The surface this binder covers on glutaredoxin arsenate reductase is made mostly of loops, with one short stretch of helix. Prolines, leucines and a tyrosine give it a nonpolar character, mixed with exposed backbone groups and charged side chains.

Target sequence: MNKPKVAFICVHNSCRSQMAEALAKKFASDVFESYSAGTETKPQINQDAVRLIKAHYGIDMEATQHSKLLTDLPPIEIVIKMGCNVVCPYLPSRYTEDWGLDDPSGKSDAEFLAIIAQIEEKVKNLADRISNKALSI

Starting sequence of the 84-residue helical minibinder: GEKAEMKKFFKKHPEAYKMFMYYYKKQAKKIKKGELDDKALKKIAKKLGLSKHELKNPKILYKGMMRLYYRFYKRYYDALELNQ

In silico complex, binder last:
Amino acid sequence: MNKPKVAFICVHNSCRSQMAEALAKKFASDVFESYSAGTETKPQINQDAVRLIKAHYGIDMEATQHSKLLTDLPPIEIVIKMGCNVVCPYLPSRYTEDWGLDDPSGKSDAEFLAIIAQIEEKVKNLADRISNKALSI
Amino acid sequence: GEKAEMKKFFKKHPEAYKMFMYYYKKQAKKIKKGELDDKALKKIAKKLGLSKHELKNPKILYKGMMRLYYRFYKRYYDALELNQ
């Protein structure tokens, strides 16, 4: 009945997970609540991510989002890992999956945009699976 | 009291204890090596309810971080109704 809470997790919560939160808020807010966090933090969101998400989606992540730790999150039903096989933070949840995304930090805009496109696709797919009750949650 | 409850909780939930210990060891190492600037230390101190000076004492840091992770995980288990 209530919208489940989804958290997108990477190491620093400064790039992939922030973009996932932003895109999920834009495309899936009627299906799930979106959060993000990391095992560490950065003082700023990745500036290429800020620029590209703003240019291509009209979202100002710096206005509404910031890097935060797992301990800053409310209880989360669904955990999505961005591609963190070295550090897998334990976060109790009803469902977890790993999107296995490459880290675009420091890469070309083309490589960065390819990762953003994968995030958008995976966000929409996740929303469909939640809407169709295809997850055990 | 709370100290005994925290120990009992982490004994019952070894994954939560592993995460707490991982972050405690990482944080303690960074503080010992002087790898955190003043702004970072103030932020950690505020989050743990400690002074910056207290962070440099490993026993005080351990207790503060154990309390933070205990309250975080207990809240999670309570809210999600996860019986373990």

Each step makes one or more substitutions in the parent sequence, meaning the best design so far. All structures and binding changes come from a model's predictions, and none is measured.

## Step 1: Y76Q

The binder's Tyr76, in helix 5, lies against the target's Pro74, Pro75, Ile76, Leu91 and Pro92, and hydrogen bonds to the backbone of Pro74 and Ile76. True or false: Y76Q changes binding very little?

Prediction: False; binding improves greatly. Gln76 keeps much of the packing and bonds to the target backbone at Ile76 and Pro92. Its amide can both donate and accept hydrogen bonds, which probably suits it to bridging these two loops. Y76Q joins the parent sequence.

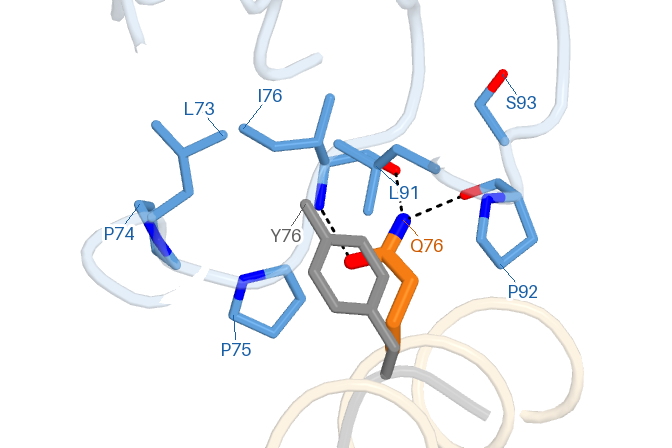
Y76Q, with the old side chain gray, the new one orange, and target residues including Pro75, Ile76 and Pro92 blue. Throughout, dashed lines are the polar contacts of just the one model drawn; the text counts only contacts that most of the models share.

## Step 2: K47R

In binder helix 3, Lys47 hydrogen bonds to the target's Thr71 and forms a salt bridge with Asp72. Does the K47R variant bind more tightly than the parent sequence?

Prediction: No, about as tightly. Arginine keeps the salt bridge and trades the hydrogen bond for contact with target Leu69. Either positive side chain seems adequate, and lysine stays.

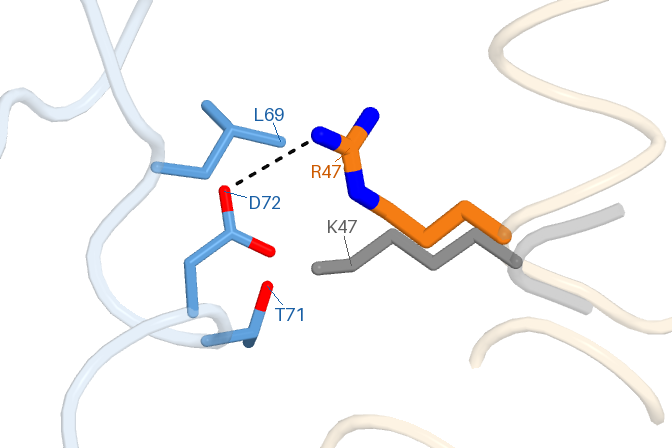
K47R beside the target's Leu69, Thr71 and Asp72.

## Step 3: Q76F/Y77T/L80T

Along binder helix 5, Gln76 bridges two target loops, Tyr77 bonds to target Tyr90 and touches Pro92, and Leu80 rests on target Pro92, Ser93 and Arg94. Would Q76F/Y77T/L80T hurt binding?

Prediction: Yes, it should hurt badly. The model cannot place this variant reliably, and it is dropped. Losing the amide and shortening two packing side chains could all contribute, but their effects cannot be separated.

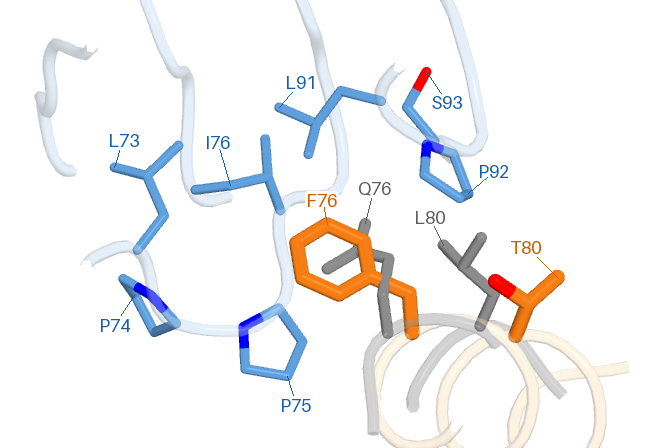
Q76F and L80T near the target's Pro75, Ile76, Pro92 and Ser93.

## Step 4: L80E

Besides its packing, the binder's Leu80 makes a backbone hydrogen bond to target Arg94. Would binding be better or worse after L80E alone?

Prediction: Much worse, apparently. Again no dependable bound arrangement emerges. A carboxylate is costly to shield from water, so it is probably a poor replacement for leucine's nonpolar surface. Leu80 remains.

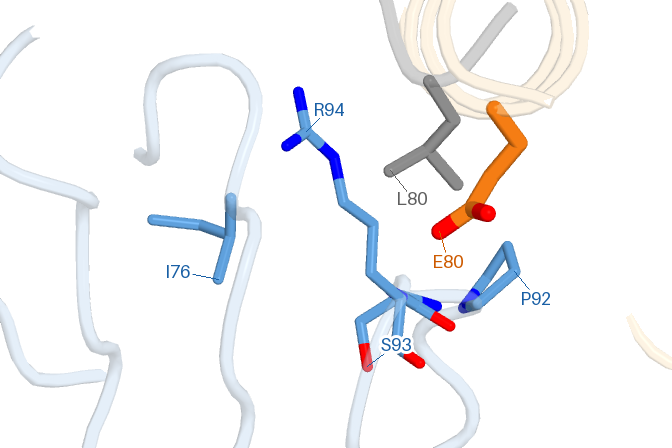
L80E with the target's Ile76, Pro92, Ser93 and Arg94.

## Step 5: N83D

Asn83, in the binder's tail, makes a backbone hydrogen bond to target Arg94. What is the effect of N83D on binding?

Prediction: Neutral. Asp83 has no lasting contact with the target, suggesting that the lost bond matters little. The parent sequence is unchanged.

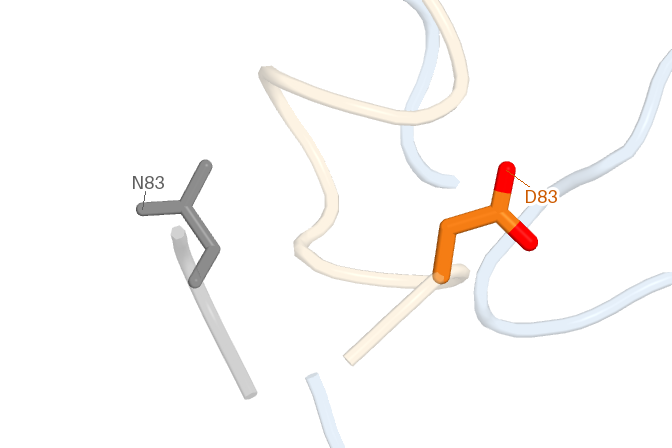
N83D, with the old binder overlaid on the new pose and no target residue close enough to draw.

## Step 6: E15L/Y22F/F72S

In binder helix 2, Glu15 touches target Tyr90 and Tyr22 touches target Val87. In helix 5, Phe72 sits against the target's Leu70, Thr71 and Leu91. True or false: E15L/Y22F/F72S makes little difference to binding?

Prediction: False; binding deteriorates. The binder's Leu15 and Phe22 keep the same partners, while Ser72 reaches only target Thr71. Lost packing on the two leucines is a plausible cause, though it is not isolated here. None of the three is kept.

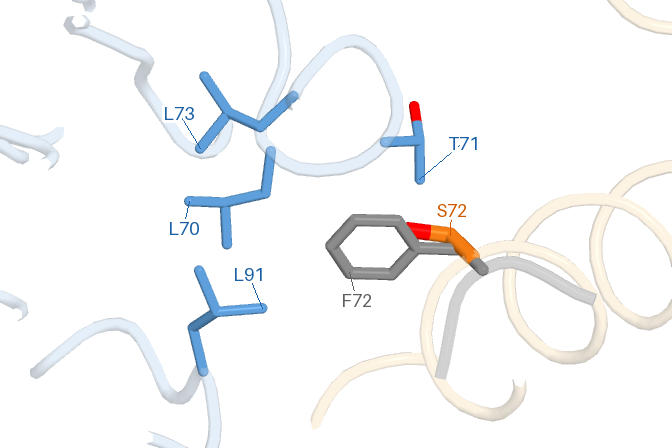
F72S facing the target's Leu70, Thr71, Leu73 and Leu91.

## Step 7: R75A

Arg75, in binder helix 5, bonds to the backbone of target Leu73 and leans on Pro75. Does the R75A variant bind more tightly?

Prediction: No, about as tightly. Alanine loses the bond and only grazes target Pro75, so arginine's contacts appear dispensable. With no gain, Arg75 stays.

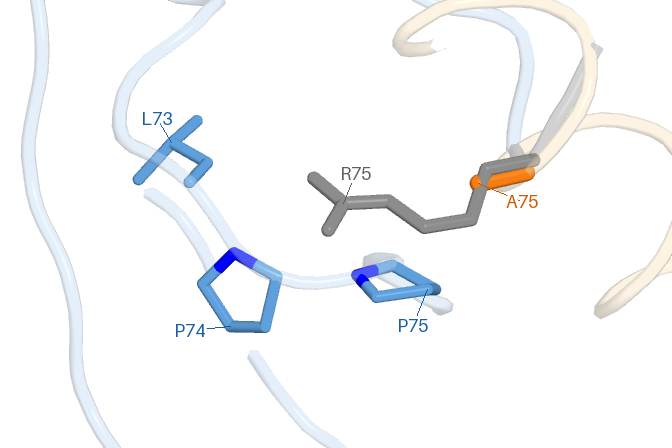
R75A next to the target's Leu73, Pro74 and Pro75.

## Step 8: N83R

Back in the binder's tail, Asn83 has only its backbone bond to target Arg94. Would N83R hurt how the binder sticks?

Prediction: No, likely no real effect. Arg83 keeps that bond and adds a salt bridge to target Glu77. An ion pair on a flexible tail may gain little over contact with water. The substitution is not kept.

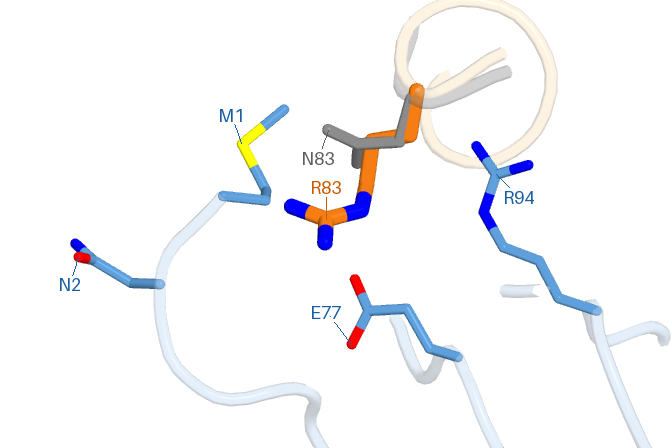
N83R with the target's Met1, Asn2, Glu77 and Arg94.

## Step 9: L82F

Next door in the binder, Leu82 just brushes target Arg94. Would binding be better or worse after L82F?

Prediction: Neither, it should be similar. Phe82 finds no consistent partner, so its larger surface probably goes unused. Leucine stays.

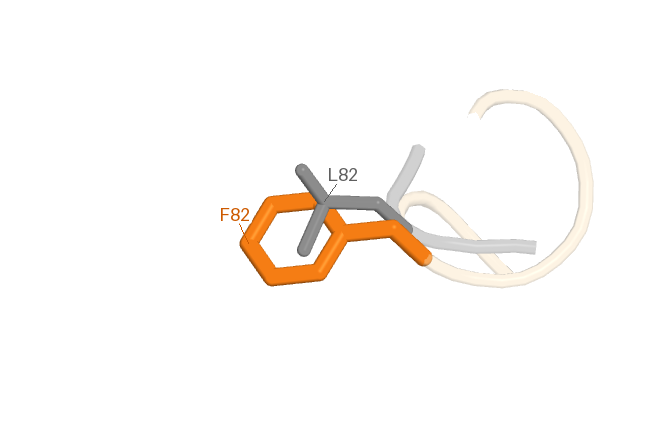
L82F, with no target residue near enough to draw.

## Step 10: R75Y

The binder's Arg75 still meets the target at Pro75 and the backbone of Leu73. How does R75Y affect binding?

Prediction: Negative. Tyr75 touches target Pro75 without the hydrogen bond, and the binder's Leu80 and Asn83 lose their backbone bonds to target Arg94. Since alanine is tolerated here, the likelier problem is a rigid ring shifting the end of the helix. Arginine is retained.

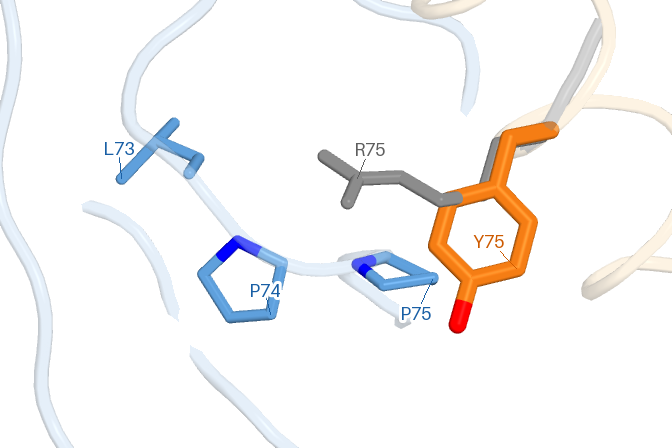
R75Y alongside the target's Leu73, Pro74 and Pro75.

## Step 11: F72Y

The binder's Phe72 covers target Leu70, Thr71 and Leu91. True or false: adding a hydroxyl through F72Y changes binding very little?

Prediction: False; binding weakens. Tyr72 keeps the packing and even bonds to the backbone of target Leu70, so the contacts do not explain the loss. Burying the hydroxyl may cost more than the bond repays. Phe72 stays.

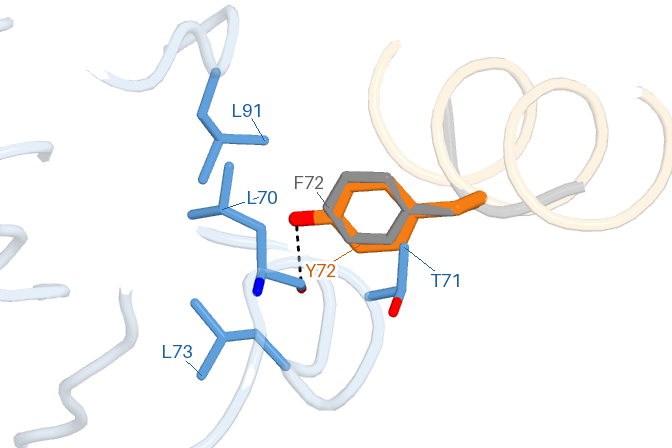
F72Y against the target's Leu70, Thr71, Leu73 and Leu91.

## Step 12: K39P

Lys39, at the start of binder helix 3, has no stable contact with the target. Does the K39P variant bind more tightly than the parent sequence?

Prediction: Yes, more tightly. Pro39 nestles against target Lys42 and Pro43. The target's Glu40 gains a salt bridge with binder Lys30 and contact with binder Ala40, though the binder's negative Asp38 also comes close. Proline suits the first turn of a helix and may steady this edge while adding packing. K39P is carried forward.

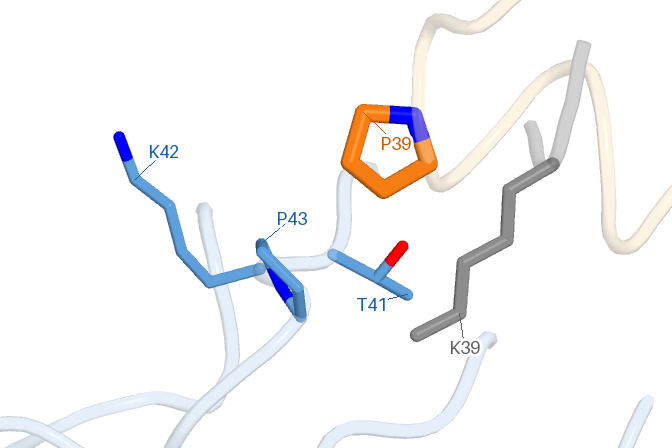
K39P near the target's Thr41, Lys42 and Pro43, with the old binder overlaid on the new pose.

## Step 13: M19Y/K30L/L80Y

In binder helix 2, Met19 touches target Tyr90 and Lys30 pairs with target Glu40, while in helix 5 Leu80 lies along target Pro92 to Arg94. Would M19Y/K30L/L80Y hurt binding?

Prediction: Yes, severely. Binder Tyr19 reaches further, adding target Thr39, Leu70 and Pro89, but Leu30 loses the salt bridge and Tyr80 shifts toward target Pro75, Ile76 and Glu77. The lost charge, the bulk at position 80 or the hydroxyl at 19 could each be responsible. The variant is set aside.

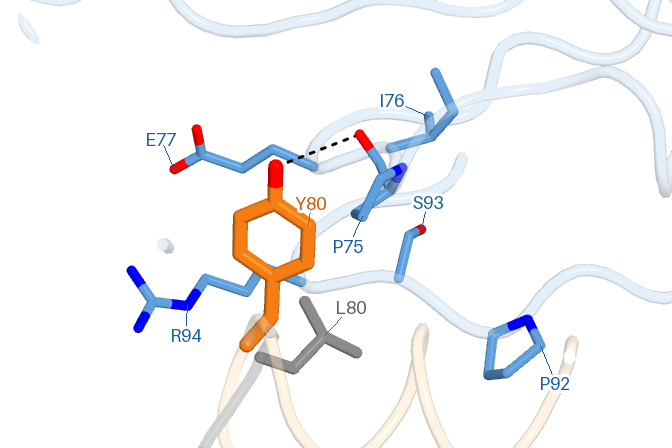
L80Y among target residues including Pro75, Ile76, Glu77 and Arg94.

## Step 14: K26Y/M65F/Y77G

Lys26, in binder helix 2, forms a salt bridge with target Glu40. In helix 5, Met65 makes no regular contact and Tyr77 engages target Tyr90 and Pro92. Would binding be better or worse after K26Y/M65F/Y77G?

Prediction: Far worse, apparently. The modelled complex is too uncertain to read contacts from. Glycine removes a ring and tends to loosen helices, but the other substitutions may share the blame. The parent sequence stands.

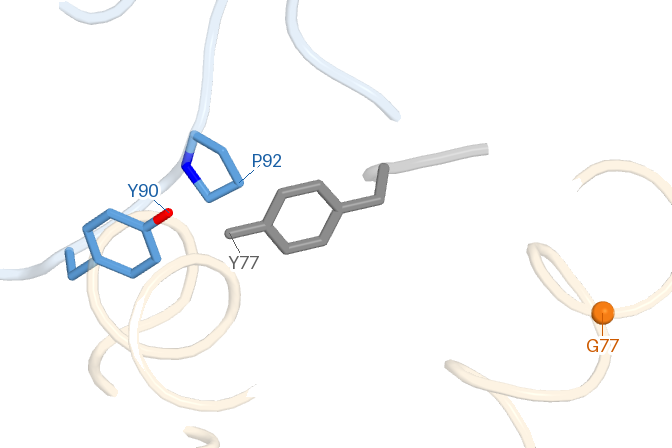
Y77G by the target's Tyr90 and Pro92, with the variant overlaid on the earlier design's pose.

## Step 15: M19I

The binder's Met19 rests on target Tyr90. What is the effect of M19I on binding?

Prediction: Negative. Ile19 still touches that tyrosine, so the contacts offer no clear explanation. A shorter side chain that branches near the backbone may fit less comfortably. M19I is dropped.

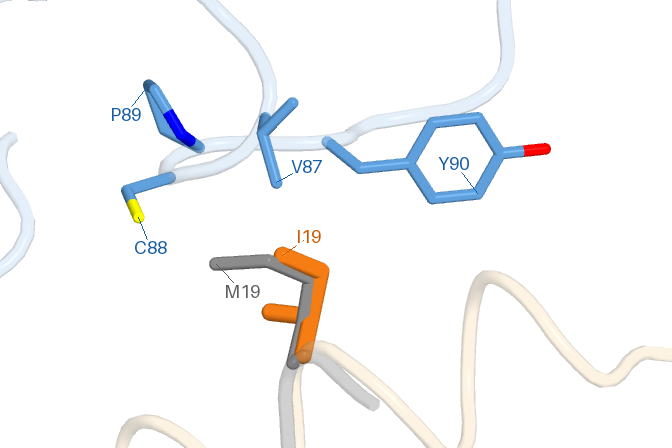
M19I beside the target's Val87, Cys88, Pro89 and Tyr90.

## Step 16: E15D

One helical turn away, the binder's Glu15 also touches target Tyr90. True or false: E15D changes binding very little?

Prediction: True. Aspartate preserves both charge and contact, so the exact length seems unimportant. Glu15 stays.

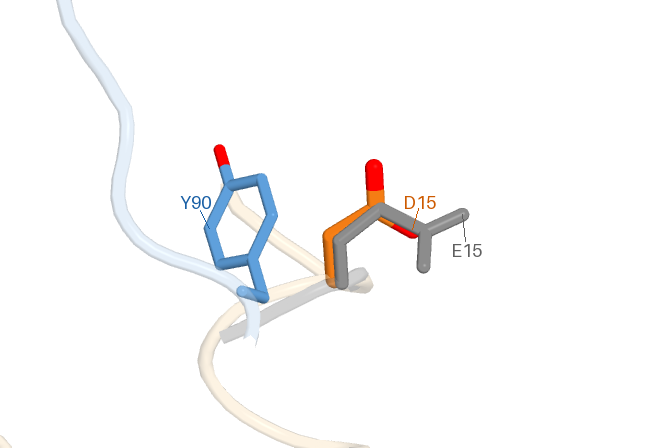
E15D next to the target's Tyr90.

## Step 17: Y22I

The binder's Tyr22 lies against target Val87. Does the Y22I variant bind more tightly?

Prediction: No, about as tightly. Ile22 loses that contact, and the salt bridge from binder Lys26 to target Glu40 also goes, while binder Glu15 gains a hydrogen bond to target Tyr90. These changes may be minor or may offset each other. Tyrosine is retained.

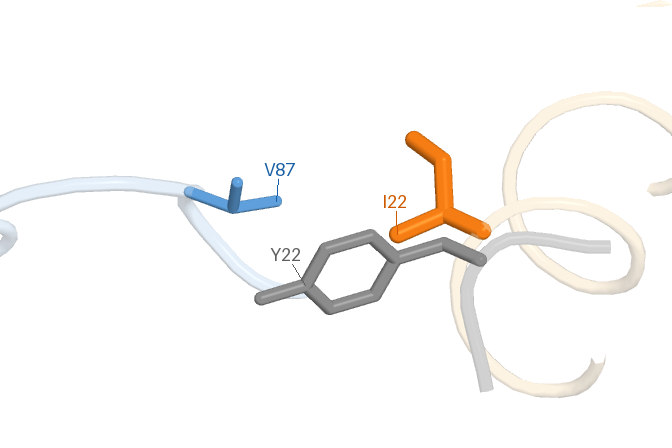
Y22I near the target's Val87.

## Step 18: M19F/Y23F/A40T

In binder helix 2, Met19 touches target Tyr90 and Tyr23 touches target Thr39. In helix 3, Ala40 meets target Glu40 and makes a backbone bond to Thr41. Would M19F/Y23F/A40T hurt binding?

Prediction: No, it should actually help. Binder Phe19 spreads across target Thr39, Leu70, Pro89 and Tyr90, while binder Phe23 makes only light contact. The new Thr40 hydrogen bonds to target Glu40 and the backbone of Thr41, and binder Gln27 also bonds to that glutamate. Broader packing and added polar bonds may both contribute. All three substitutions enter the parent sequence.

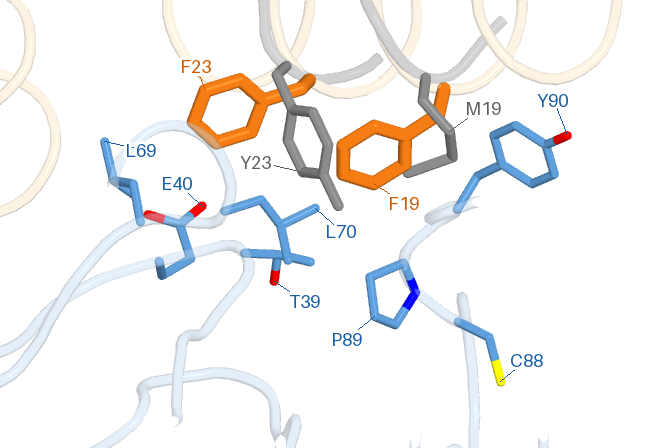
M19F and Y23F with target residues including Thr39, Leu70, Pro89 and Tyr90.

## Step 19: Y73M

Tyr73, in binder helix 5, contacts target Tyr90 and Pro92 and bonds to the Tyr90 backbone. Would binding be better or worse after Y73M?

Prediction: Neither, it should be similar. Methionine gives up the bond but extends its packing to target Leu91, perhaps an even trade. Tyr73 stays.

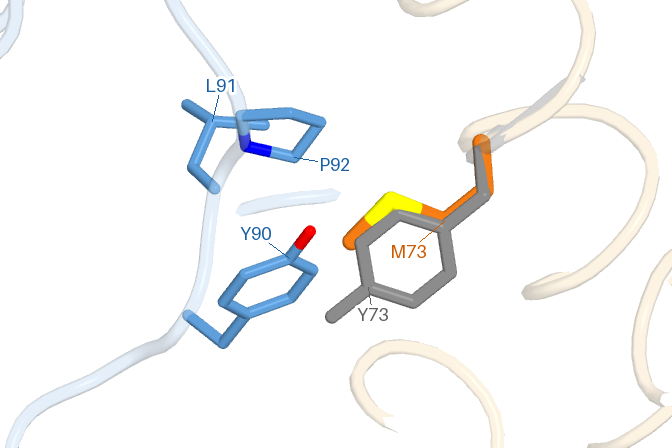
Y73M against the target's Tyr90, Leu91 and Pro92.

## What this target wants from a binder

The best design carries M19F/Y23F/K39P/A40T/Y76Q. It is predicted to bind far better than the starting sequence, with a confidently modelled interface.

Final sequence: GEKAEMKKFFKKHPEAYKFFMYFYKKQAKKIKKGELDDPTLKKIAKKLGLSKHELKNPKILYKGMMRLYYRFYKRQYDALELNQ

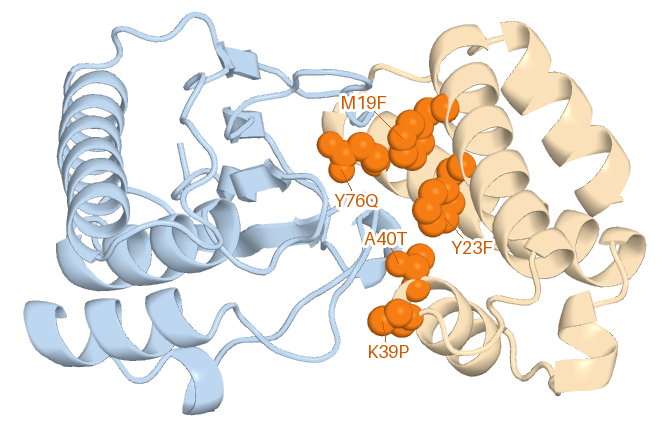
The final complex, with the target pale blue, the binder pale orange and side chains that differ from the start as orange spheres.

The predictions favor an interface built around binder helix 5. Gln76 bridges the backbone of two target loops, Phe72 covers target Leu70 and Leu91, and Leu80 supplies nonpolar packing near target Arg94. Binder Tyr77 probably matters too, although it is only ever changed alongside other residues.

On helix 3, the model favors Pro39 against target Lys42 and Pro43. The best design also surrounds target Glu40 with lysines and hydrogen bond donors, and lays binder Phe19 across target Pro89 and Tyr90. The binder's Phe19, Phe23 and Thr40 are supported only as a group.

Binder positions 15, 22, 47, 73, 82 and 83 tolerate the single substitutions tried. The predictions argue against a negative charge at 80, tyrosine at 72 or 75, and isoleucine at 19.